# Interface mutations in a nanobody designed against a DUF1425 domain-containing protein

The target was a DUF1425 domain-containing protein from Acidobacteriota.

Target sequence: MQFQKAAALFLLLIALAGCRSRYIATTITNDTASPVSVVQVDYPSASFGTQSLAPGQTFSYRFKIQGSGLVKMTWLTADRKEMHANGPTLSEGQEGQLAIHLRANADPTFAFTSINGR

Starting nanobody, numbered sequentially along its chain: QVQLVESGGGLVQPGGSLRLSCAASGFTFSIDNPYYLGWFRQAPGQGLEAVAAIGTALSSPYYADSVKGRFTISRDNSKNTLYLQMNSLRAEDTAVYYCAAVGGQWGTDPDSFAYWGQGTLVTVSS

This is the structural model for those sequences.
């Protein structure tokens, strides 16, 4: 009984470690002097965002990495102009952090830092 | 107060089509008070899976890879209604389909959504 419970727990832990989902921790920071709204990021396995992002504010979201593809972003400026930007292409199996910075009069910056499995 | 009511589910043959509707009340689809709207599905014994999502202010929809090219999410702000056009249906699309909505911060994780409909059953079988 006790050995069977220990073996079952061990096998379960192995199965969980081998089947875990991979996540990208994303931050979006508004480095401009103006608020933006309806900020949305799209990836093949996820879509997320926030209704508003004040100057200096950061929004955070962790998304599951499934499939390979381009990170896309949209937002509205304070005068309600619709803006679009393409971020990096990410691949299934990657894990890490994606830092996005909105900038005045320039395209956003996208910085991906991989954690193991480069 | 906020209510979401799905309709349009039913039995359909593989390769067939269905259009789901979700009538919303308690908030309005508008750019001035944006909401994020989504369709989720749950097959028997499975967890919730995000199918498609769209904002009331932006028209860049999200689609799960399993439905891209077959399903189309849309909204009609004048009718306060969200739609899911499902074409080329397959047996694995059999599920209860839920409409969901959230204001503020959102994501396709089901835990990000505040308001849920009761669901409509879609059965794809020969």
């Amino acid at each position: 009984m006790q050995f069977q419970k220990a073996a079952a727990l061990f096998l379960l832990l192995i199965a969980l470690a081998g089947c875990r989902s991979r996540y990208i921790a994303t931050t979006i920071t508004n480095d401009t002097a103006s608020p933006v709204s309806v900020v949305q990021v799209d990836y093949p396995s996820a879509s997320f965002g926030t209704q508003s992002l004040a100057p200096g504010q950061t929004f955070s979201y962790r998304f599951k990495i499934q499939g390979s593809g381009l990170v896309k972003m949209t937002w509205l400026t304070a005068d309600r102009k619709e803006m679009h930007a393409n971020g990096p292409t990410l691949s299934e199996g990657q894990e890490g952090q994606l830092a996005i910075h909105l900038r005045a009069n320039a395209d956003p910056t996208f910085a991906f830092t991989s954690i193991n499995g480069r | 107060q906020v209510q979401l009511v799905e309709s349009g589910g039913g039995l359909v043959q593989p390769g067939g089509s269905l259009r789901l509707s979700c009538a919303a009340s308690g908030f309005t689809f508008s750019i001035d008070n944006p909401y994020y709207l989504g369709w989720f599905r749950q097959a028997p014994g499975q967890g919730l899976e995000a199918v498609a999502a769209i904002g009331t202010a932006l028209s860049s929809p999200y689609y799960a890879d399993s439905v891209k090219g077959r399903f189309t999410i849309s909204r009609d702000n004048s009718k306060n209604t969200l739609y899911l056009q499902m074409n080329s249906l397959r047996a694995e699309d059999t599920a209860v389909y839920y409409c969901a909505a959230v204001g503020g911060q959102w994501g396709t994780d089901p835990d990000s959504f505040a308001y849920w409909g009761q669901g409509t059953l879609v059965t794809v079988s020969s």

All structures and binding outcomes described here were computed rather than measured.

## 1. Gly55Thr and Ser59Thr

The first design altered two CDR2 residues, Gly55 and Ser59, neither of which had a consistent contact with the target. Carrying both threonines, the nanobody was predicted to attach more firmly than the starting design, and it became the reference.

Thr55 lightly touched target Val38 and Gln40, while Thr59 hydrogen-bonded to target Glu82 through both backbone and side chain. Binder Leu58 also gained packing against target Thr74. The bonds to Glu82 offered a plausible explanation, although neither mutation was tested alone.

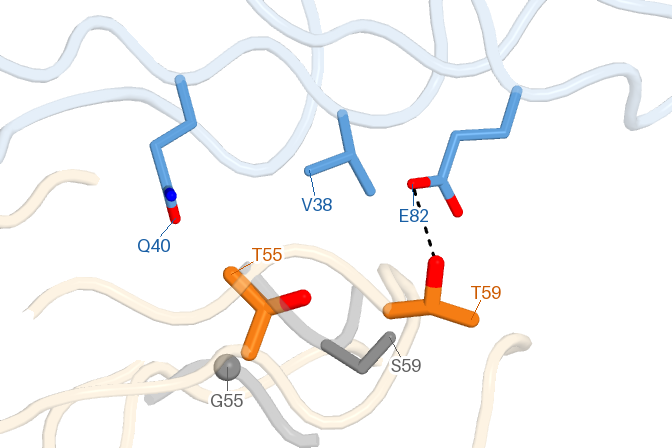
Gly55Thr and Ser59Thr, with old side chains in gray, new ones in orange, and target Val38, Gln40 and Glu82 in blue. Only one of the repeated predictions is pictured each time, with dashes for its possible hydrogen bonds; the text counts only contacts that most of the models share.

## 2. Thr55Leu, Tyr62Val and Ser112Phe

In CDR2, Thr55 grazed target Val38 and Gln40, while Tyr62 lay against target Ala46 and Ser47 and hydrogen-bonded to the Pro44 backbone. Ser112 in CDR3 just reached target Tyr61. Given the three mutations, predicted binding dropped steeply, and the reference was kept.

The complex could not be modelled reliably. Valine lacks the reach and hydroxyl of tyrosine, which may have mattered, but the other mutations could also have contributed.

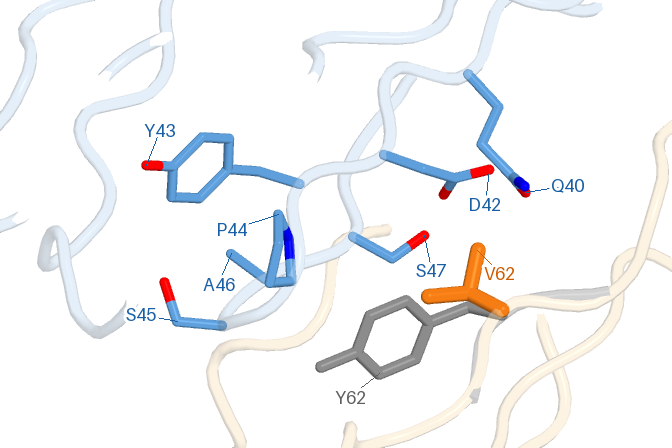
Tyr62Val, superimposed on the reference pose, beside target Pro44, Ala46 and Ser47.

## 3. Leu58Asn and Trp106Phe

Leu58 in CDR2 rested on target Val38, Gln40, Thr74, Leu76 and Glu82. Trp106 in CDR3 covered target Val38 and the strand from Phe48 to Gln51, pairing its backbone with Gly49. Predicted affinity for the double mutant was compromised, and it was set aside.

Phe106 kept the backbone pairing and strand contacts, but Asn58 only brushed target Leu76 and Glu82. Binder Thr59 and Gly104 each lost a hydrogen bond, to target Glu82 and Gln51 respectively. A polar amide probably suited the partly hydrophobic patch less well than leucine, though the smaller ring at 106 may have shared the cost.

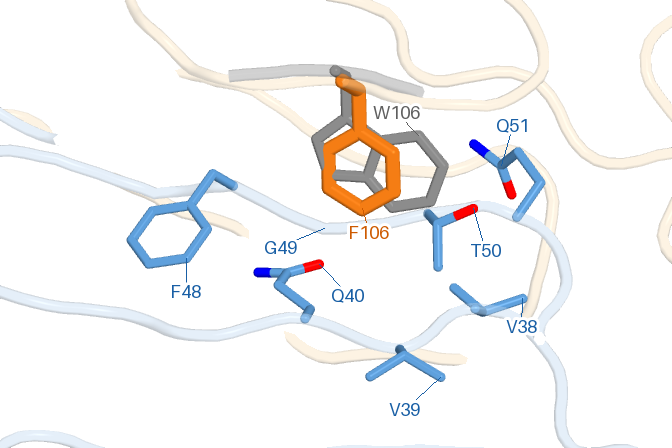
Trp106Phe with target Val38, Gln40 and the strand from Phe48 to Gln51.

## 4. Pro34Ser, Gly104Gln and Trp106Thr

All three original residues met target Gln51: Pro34 in CDR1 packed against it and Val38, Gly104 in CDR3 bonded to it through the backbone, and Trp106 lay along its strand. With these mutations, the nanobody was expected to attach far less firmly, so the reference stood.

No dependable pose emerged. Replacing two rings with small polar side chains plausibly removed much of the packing in this region.

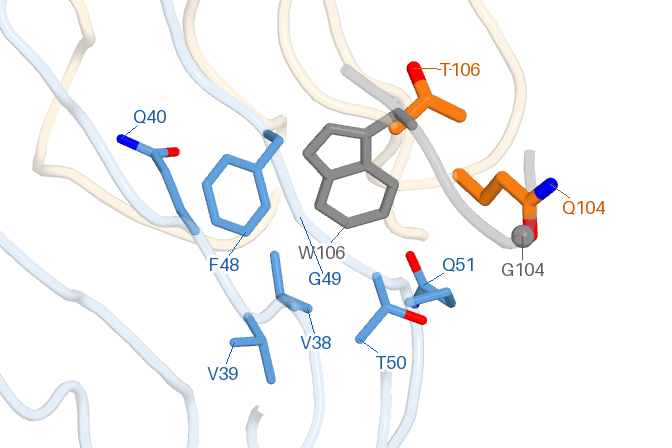
Trp106Thr and Gly104Gln near target Val38, Gly49 and Gln51.

## 5. Tyr36Phe

Tyr36 in CDR1 formed a hydrogen bond with target Ser47. Given phenylalanine, predicted binding rose, and this design became the reference.

Phe36 made only glancing contact with target Gln40 and Ser47, so the contacts did not explain the gain. One possibility is that the hydroxyl's bond had not repaid the cost of removing it from water.

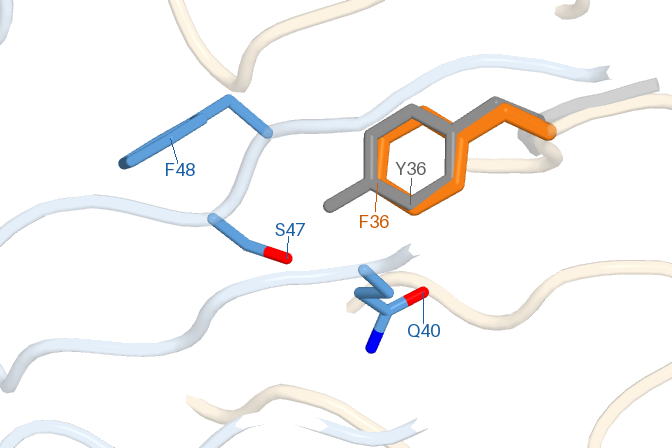
Tyr36Phe beside target Gln40, Ser47 and Phe48.

## 6. Asn33His, Pro34His and Trp106Leu

Asn33 and the Pro34 backbone, both in CDR1, hydrogen-bonded to target Gln51. Pro34 and Trp106 both leaned on target Val38, and Trp106 also covered the strand around Gly49. Computed affinity for this design was severely compromised, and it was not retained.

Its placement on the target was uncertain. Leucine cannot reproduce the broad, flat face of tryptophan, and adjacent histidines may have reshaped CDR1.

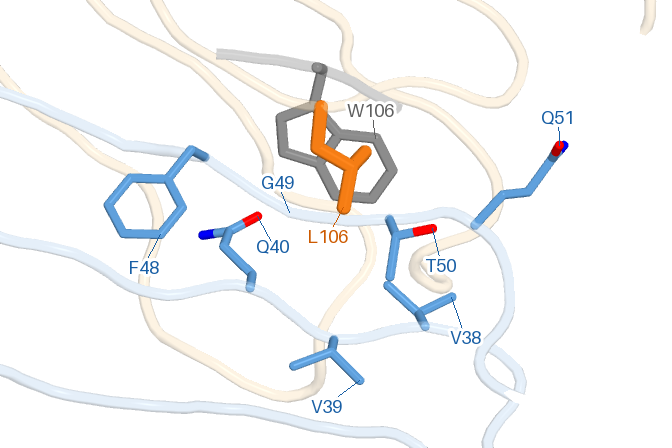
Trp106Leu, overlaid on the reference pose, with target Val38 and Phe48 to Gln51.

## 7. Asp32Ala

Asp32 in CDR1 formed a salt bridge with target Arg80. Carrying alanine instead, the nanobody was predicted to attach with about equal firmness, and the reference was unchanged.

Ala32 scarcely reached Arg80, and binder Ile31 lost its packing against target Leu76. The salt bridge apparently contributed little, as is common when water competes for both charges.

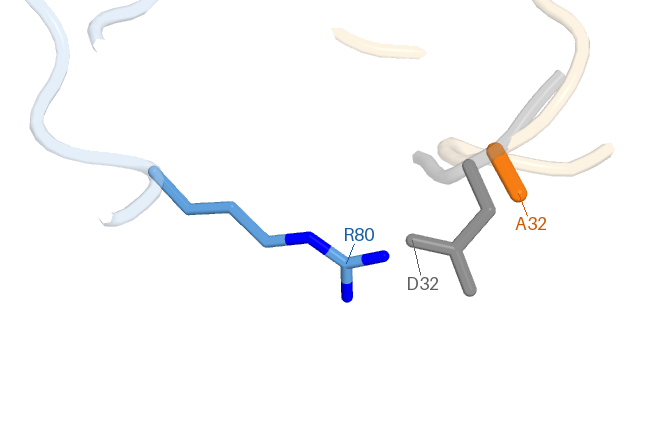
Asp32Ala opposite target Arg80.

## 8. Tyr62Glu

Tyr62 contacted the target's Pro44 backbone, Ala46 and Ser47. With glutamate as the only change, predicted binding fell sharply, and tyrosine was kept.

Although no reliable structure was obtained, this design isolated the sensitivity of position 62. Glutamate probably forfeited the aromatic packing, and its carboxylate could not donate a hydrogen bond. Repulsion from nearby target Asp42 may have added to the penalty.

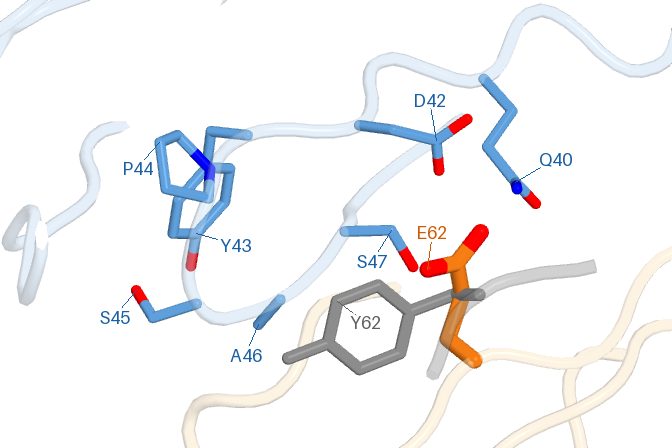
Tyr62Glu with target Asp42, Pro44, Ala46 and Ser47.

## 9. Pro34Thr, Phe36Pro and Pro61Ala

Pro34 sat against target Val38 and Gln51, Phe36 skimmed target Gln40 and Ser47, and Pro61 in CDR2 had marginal contact with target Asp42. Modelled affinity was greatly reduced, leaving the reference in place.

No trustworthy pose was found. Because proline restricts the backbone, removing it at two sites and introducing it at another may have distorted the binding loops.

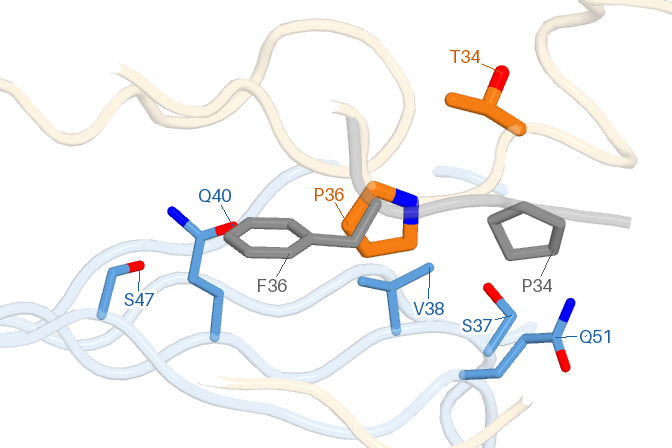
Pro34Thr and Phe36Pro, placed on the reference pose, near target Val38, Gln40, Ser47 and Gln51.

## 10. Pro34Thr, Phe36Gln and Leu58His

Pro34 and Phe36 had the contacts just described, while Leu58 lay on target Val38, Thr74, Leu76 and Glu82. With all three replaced, the nanobody was expected to attach much less firmly, and the design was discarded.

The pose shifted. Thr34 hydrogen-bonded to target Gln51, but Gln36 and His58 had no persistent partners, and binder Ile31 and Asp32 lost their hold on target Arg80. CDR3 gained hydrogen bonds to target Gln40, Thr50 and Tyr61, which apparently could not compensate for the lost nonpolar packing.

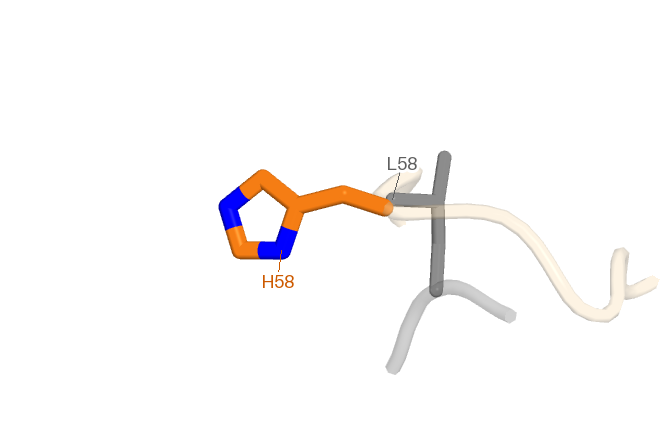
Leu58His, with the reference nanobody superimposed on the new pose.

## 11. Tyr62Arg and Trp106Leu

Tyr62 lay over target Ala46 and Ser47, and Trp106 continued along the same strand from Phe48 to Gln51. Given both mutations, computed binding dropped far below that of the reference, and neither was adopted.

The bound arrangement remained unresolved. Loss of aromatic packing at both sites was a likely cause, consistent with the earlier replacements at each.

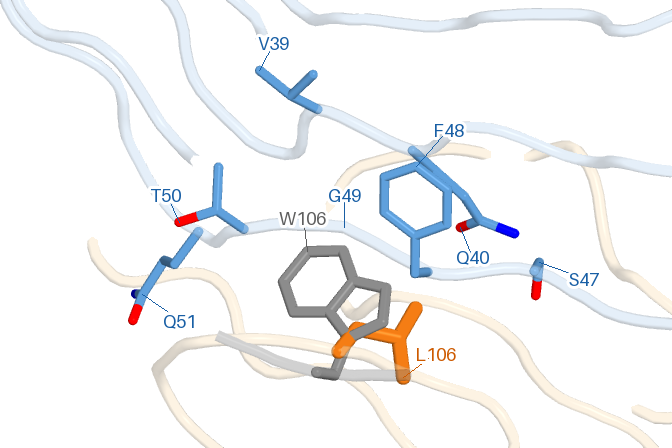
Trp106Leu beside target Gln40 and the strand from Ser47 to Gln51.

## 12. Ile31Trp

Ile31 in CDR1 contacted target Leu76 and Arg80. Predicted affinity with tryptophan was essentially unaltered, and the reference stayed.

Trp31 packed against Arg80 alone, and the salt bridge from binder Asp32 disappeared. As in design 7, the contacts with Arg80 seemed able to change at little cost.

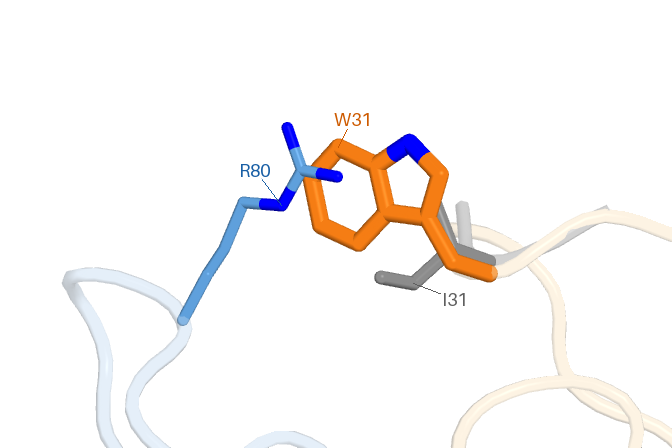
Ile31Trp and target Arg80, with the reference nanobody overlaid on the new pose.

## 13. Ser60Asn, Gly104Thr and Ser112Trp

The backbones of Ser60 in CDR2 and Gly104 in CDR3 bonded to target Gln40 and Gln51 respectively, and Ser112 grazed target Tyr61. Carrying the three larger residues, the nanobody was predicted to attach less firmly, and none was carried forward.

Trp112 packed against target Phe59 and Tyr61, while Thr104 kept the backbone pairing with Gln51 and added a bond to target Thr50. However, Asn60 lost the bond to Gln40, binder Thr59 lost its backbone bond to target Glu82, and Ile31 left target Arg80. Disturbance of CDR2 may have outweighed the added CDR3 contacts.

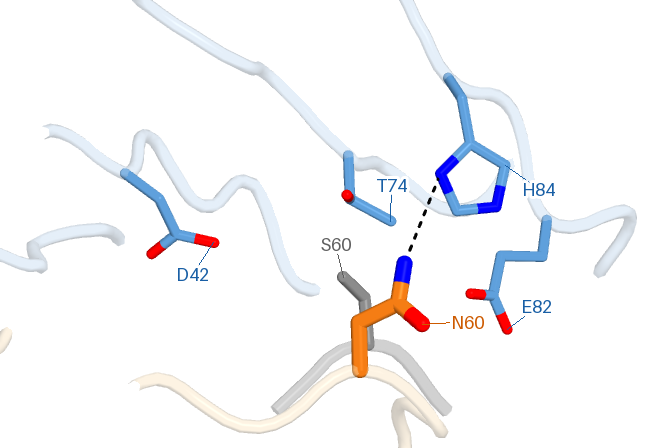
Ser60Asn among target Asp42, Thr74, Glu82 and His84.

## 14. Gln105Ile

Gln105 in CDR3 rested against target Thr50 and Phe59. Given isoleucine, predicted binding stayed roughly level, and glutamine was retained.

Ile105 kept only the contact with Phe59. A more hydrophobic partner for that ring may have offset the loss of Thr50, or the side chain may simply have mattered little.

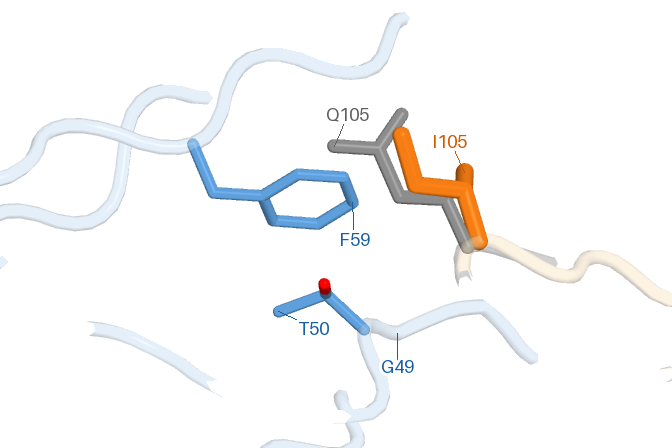
Gln105Ile next to target Gly49, Thr50 and Phe59.

## 15. Thr55Val, Ser60Gly and Thr108Ser

Thr55 lightly touched target Val38 and Gln40, and the Ser60 backbone bonded to Gln40. Thr108 in CDR3 packed against target Ser47 and hydrogen-bonded to its backbone. Expected affinity was heavily compromised, and the reference was kept.

These modest substitutions left no credible pose to interpret. Extra flexibility at Gly60, or loss of the Thr55 hydroxyl or Thr108 methyl group, could each have contributed.

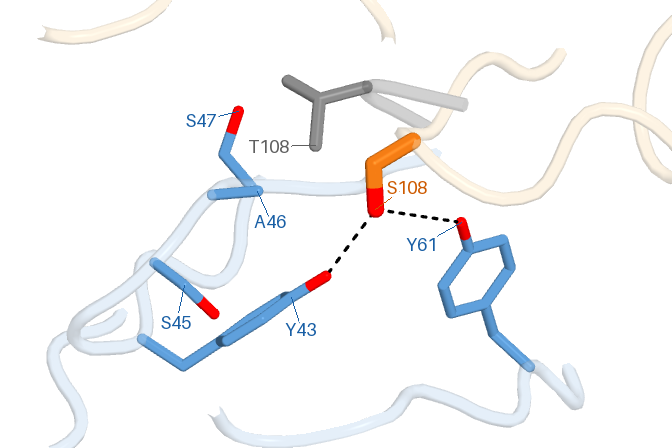
Thr108Ser near target Ala46, Ser47 and Tyr61.

## 16. Asp32Pro, Ser60Glu and Gly107Ser

Asp32 paired with target Arg80, Ser60 bonded to target Gln40, and Gly107 in CDR3 only skirted target Ser47, Phe48 and Tyr61. With these mutations, the nanobody was predicted to attach more firmly, and it became the reference.

Ser107 packed against target Phe48 and Tyr61 and hydrogen-bonded to the latter. Glu60 kept the backbone bond to Gln40 and reached target Thr74 and His84, despite approaching the like-charged Asp42. Pro32 gave up the salt bridge, while binder Ile31 and Asn33 lost contacts with target Leu76 and Gln51 respectively. Gains in CDR2 and CDR3 probably exceeded the losses in CDR1, although no single mutation could be credited.

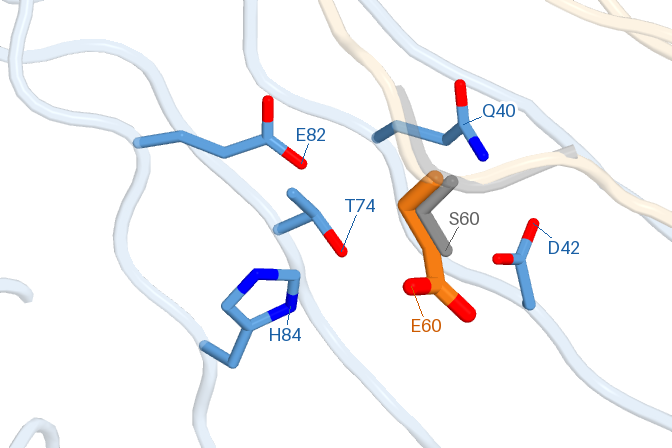
Ser60Glu with target Gln40, Asp42, Thr74 and His84.

## 17. Glu60Arg and Ser107Thr

Glu60 engaged target Gln40, Thr74 and His84 close to Asp42, and Ser107 contacted target Phe48 and Tyr61. Given both mutations, modelled binding dropped, and the reference stood.

Arg60 bonded to target Glu82 and His84 but no longer to Gln40. Thr107 preserved the packing without the hydrogen bond to Tyr61. The lost bonds may have been worth more than the new ones and the relief of charge repulsion.

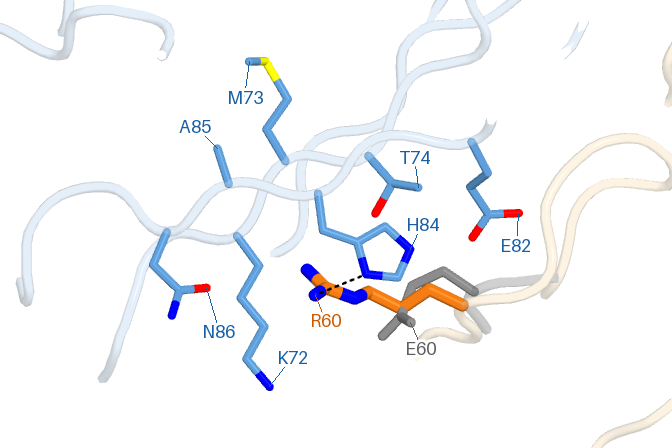
Glu60Arg beside target Thr74, Glu82 and His84.

## The final design and the target's preferences

Design 16 was the best overall, carrying Asp32Pro, Tyr36Phe, Gly55Thr, Ser59Thr, Ser60Glu and Gly107Ser. Its predicted binding was far better than that of the starting nanobody, although the interface was modelled with only moderate confidence.

Final sequence: QVQLVESGGGLVQPGGSLRLSCAASGFTFSIPNPYFLGWFRQAPGQGLEAVAAITTALTEPYYADSVKGRFTISRDNSKNTLYLQMNSLRAEDTAVYYCAAVGGQWSTDPDSFAYWGQGTLVTVSS

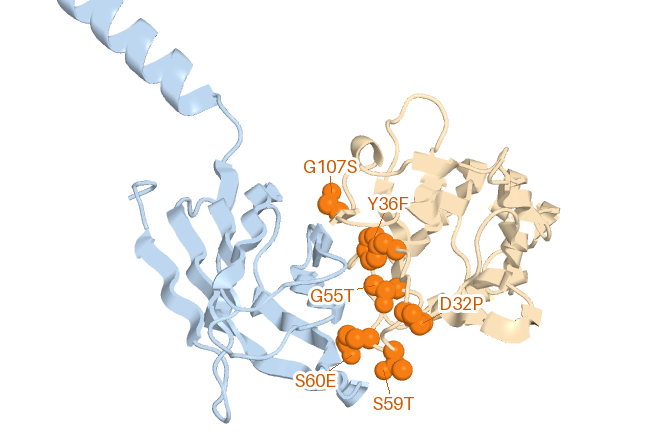
The final complex, with the target in pale blue, the nanobody in pale orange, and side chains that differ from the start as orange spheres.

The predictions favored a CDR3 running along the target strand from Ser47 to Gln51, held by backbone hydrogen bonds from binder Gly104, Trp106 and Thr108. The preferred loop had a broad aromatic ring at 106 and a small hydroxyl-bearing residue at 107, facing target Tyr61. In CDR2, they favored tyrosine at 62 against target Pro44, Ala46 and Ser47, hydrophobic leucine at 58 over target Val38 and Leu76, threonines at 55 and 59, and a residue at 60 that preserved the backbone bond to target Gln40. In CDR1, they favored proline at 34 and phenylalanine over tyrosine at 36.

Binder positions 31, 32 and 105 tolerated the substitutions tried, and the salt bridge to target Arg80 appeared dispensable. The clearest mutation to avoid was Tyr62Glu. On the less direct evidence of combined mutations, the predictions also disfavored shrinking Trp106, replacing Pro34 or making position 58 polar.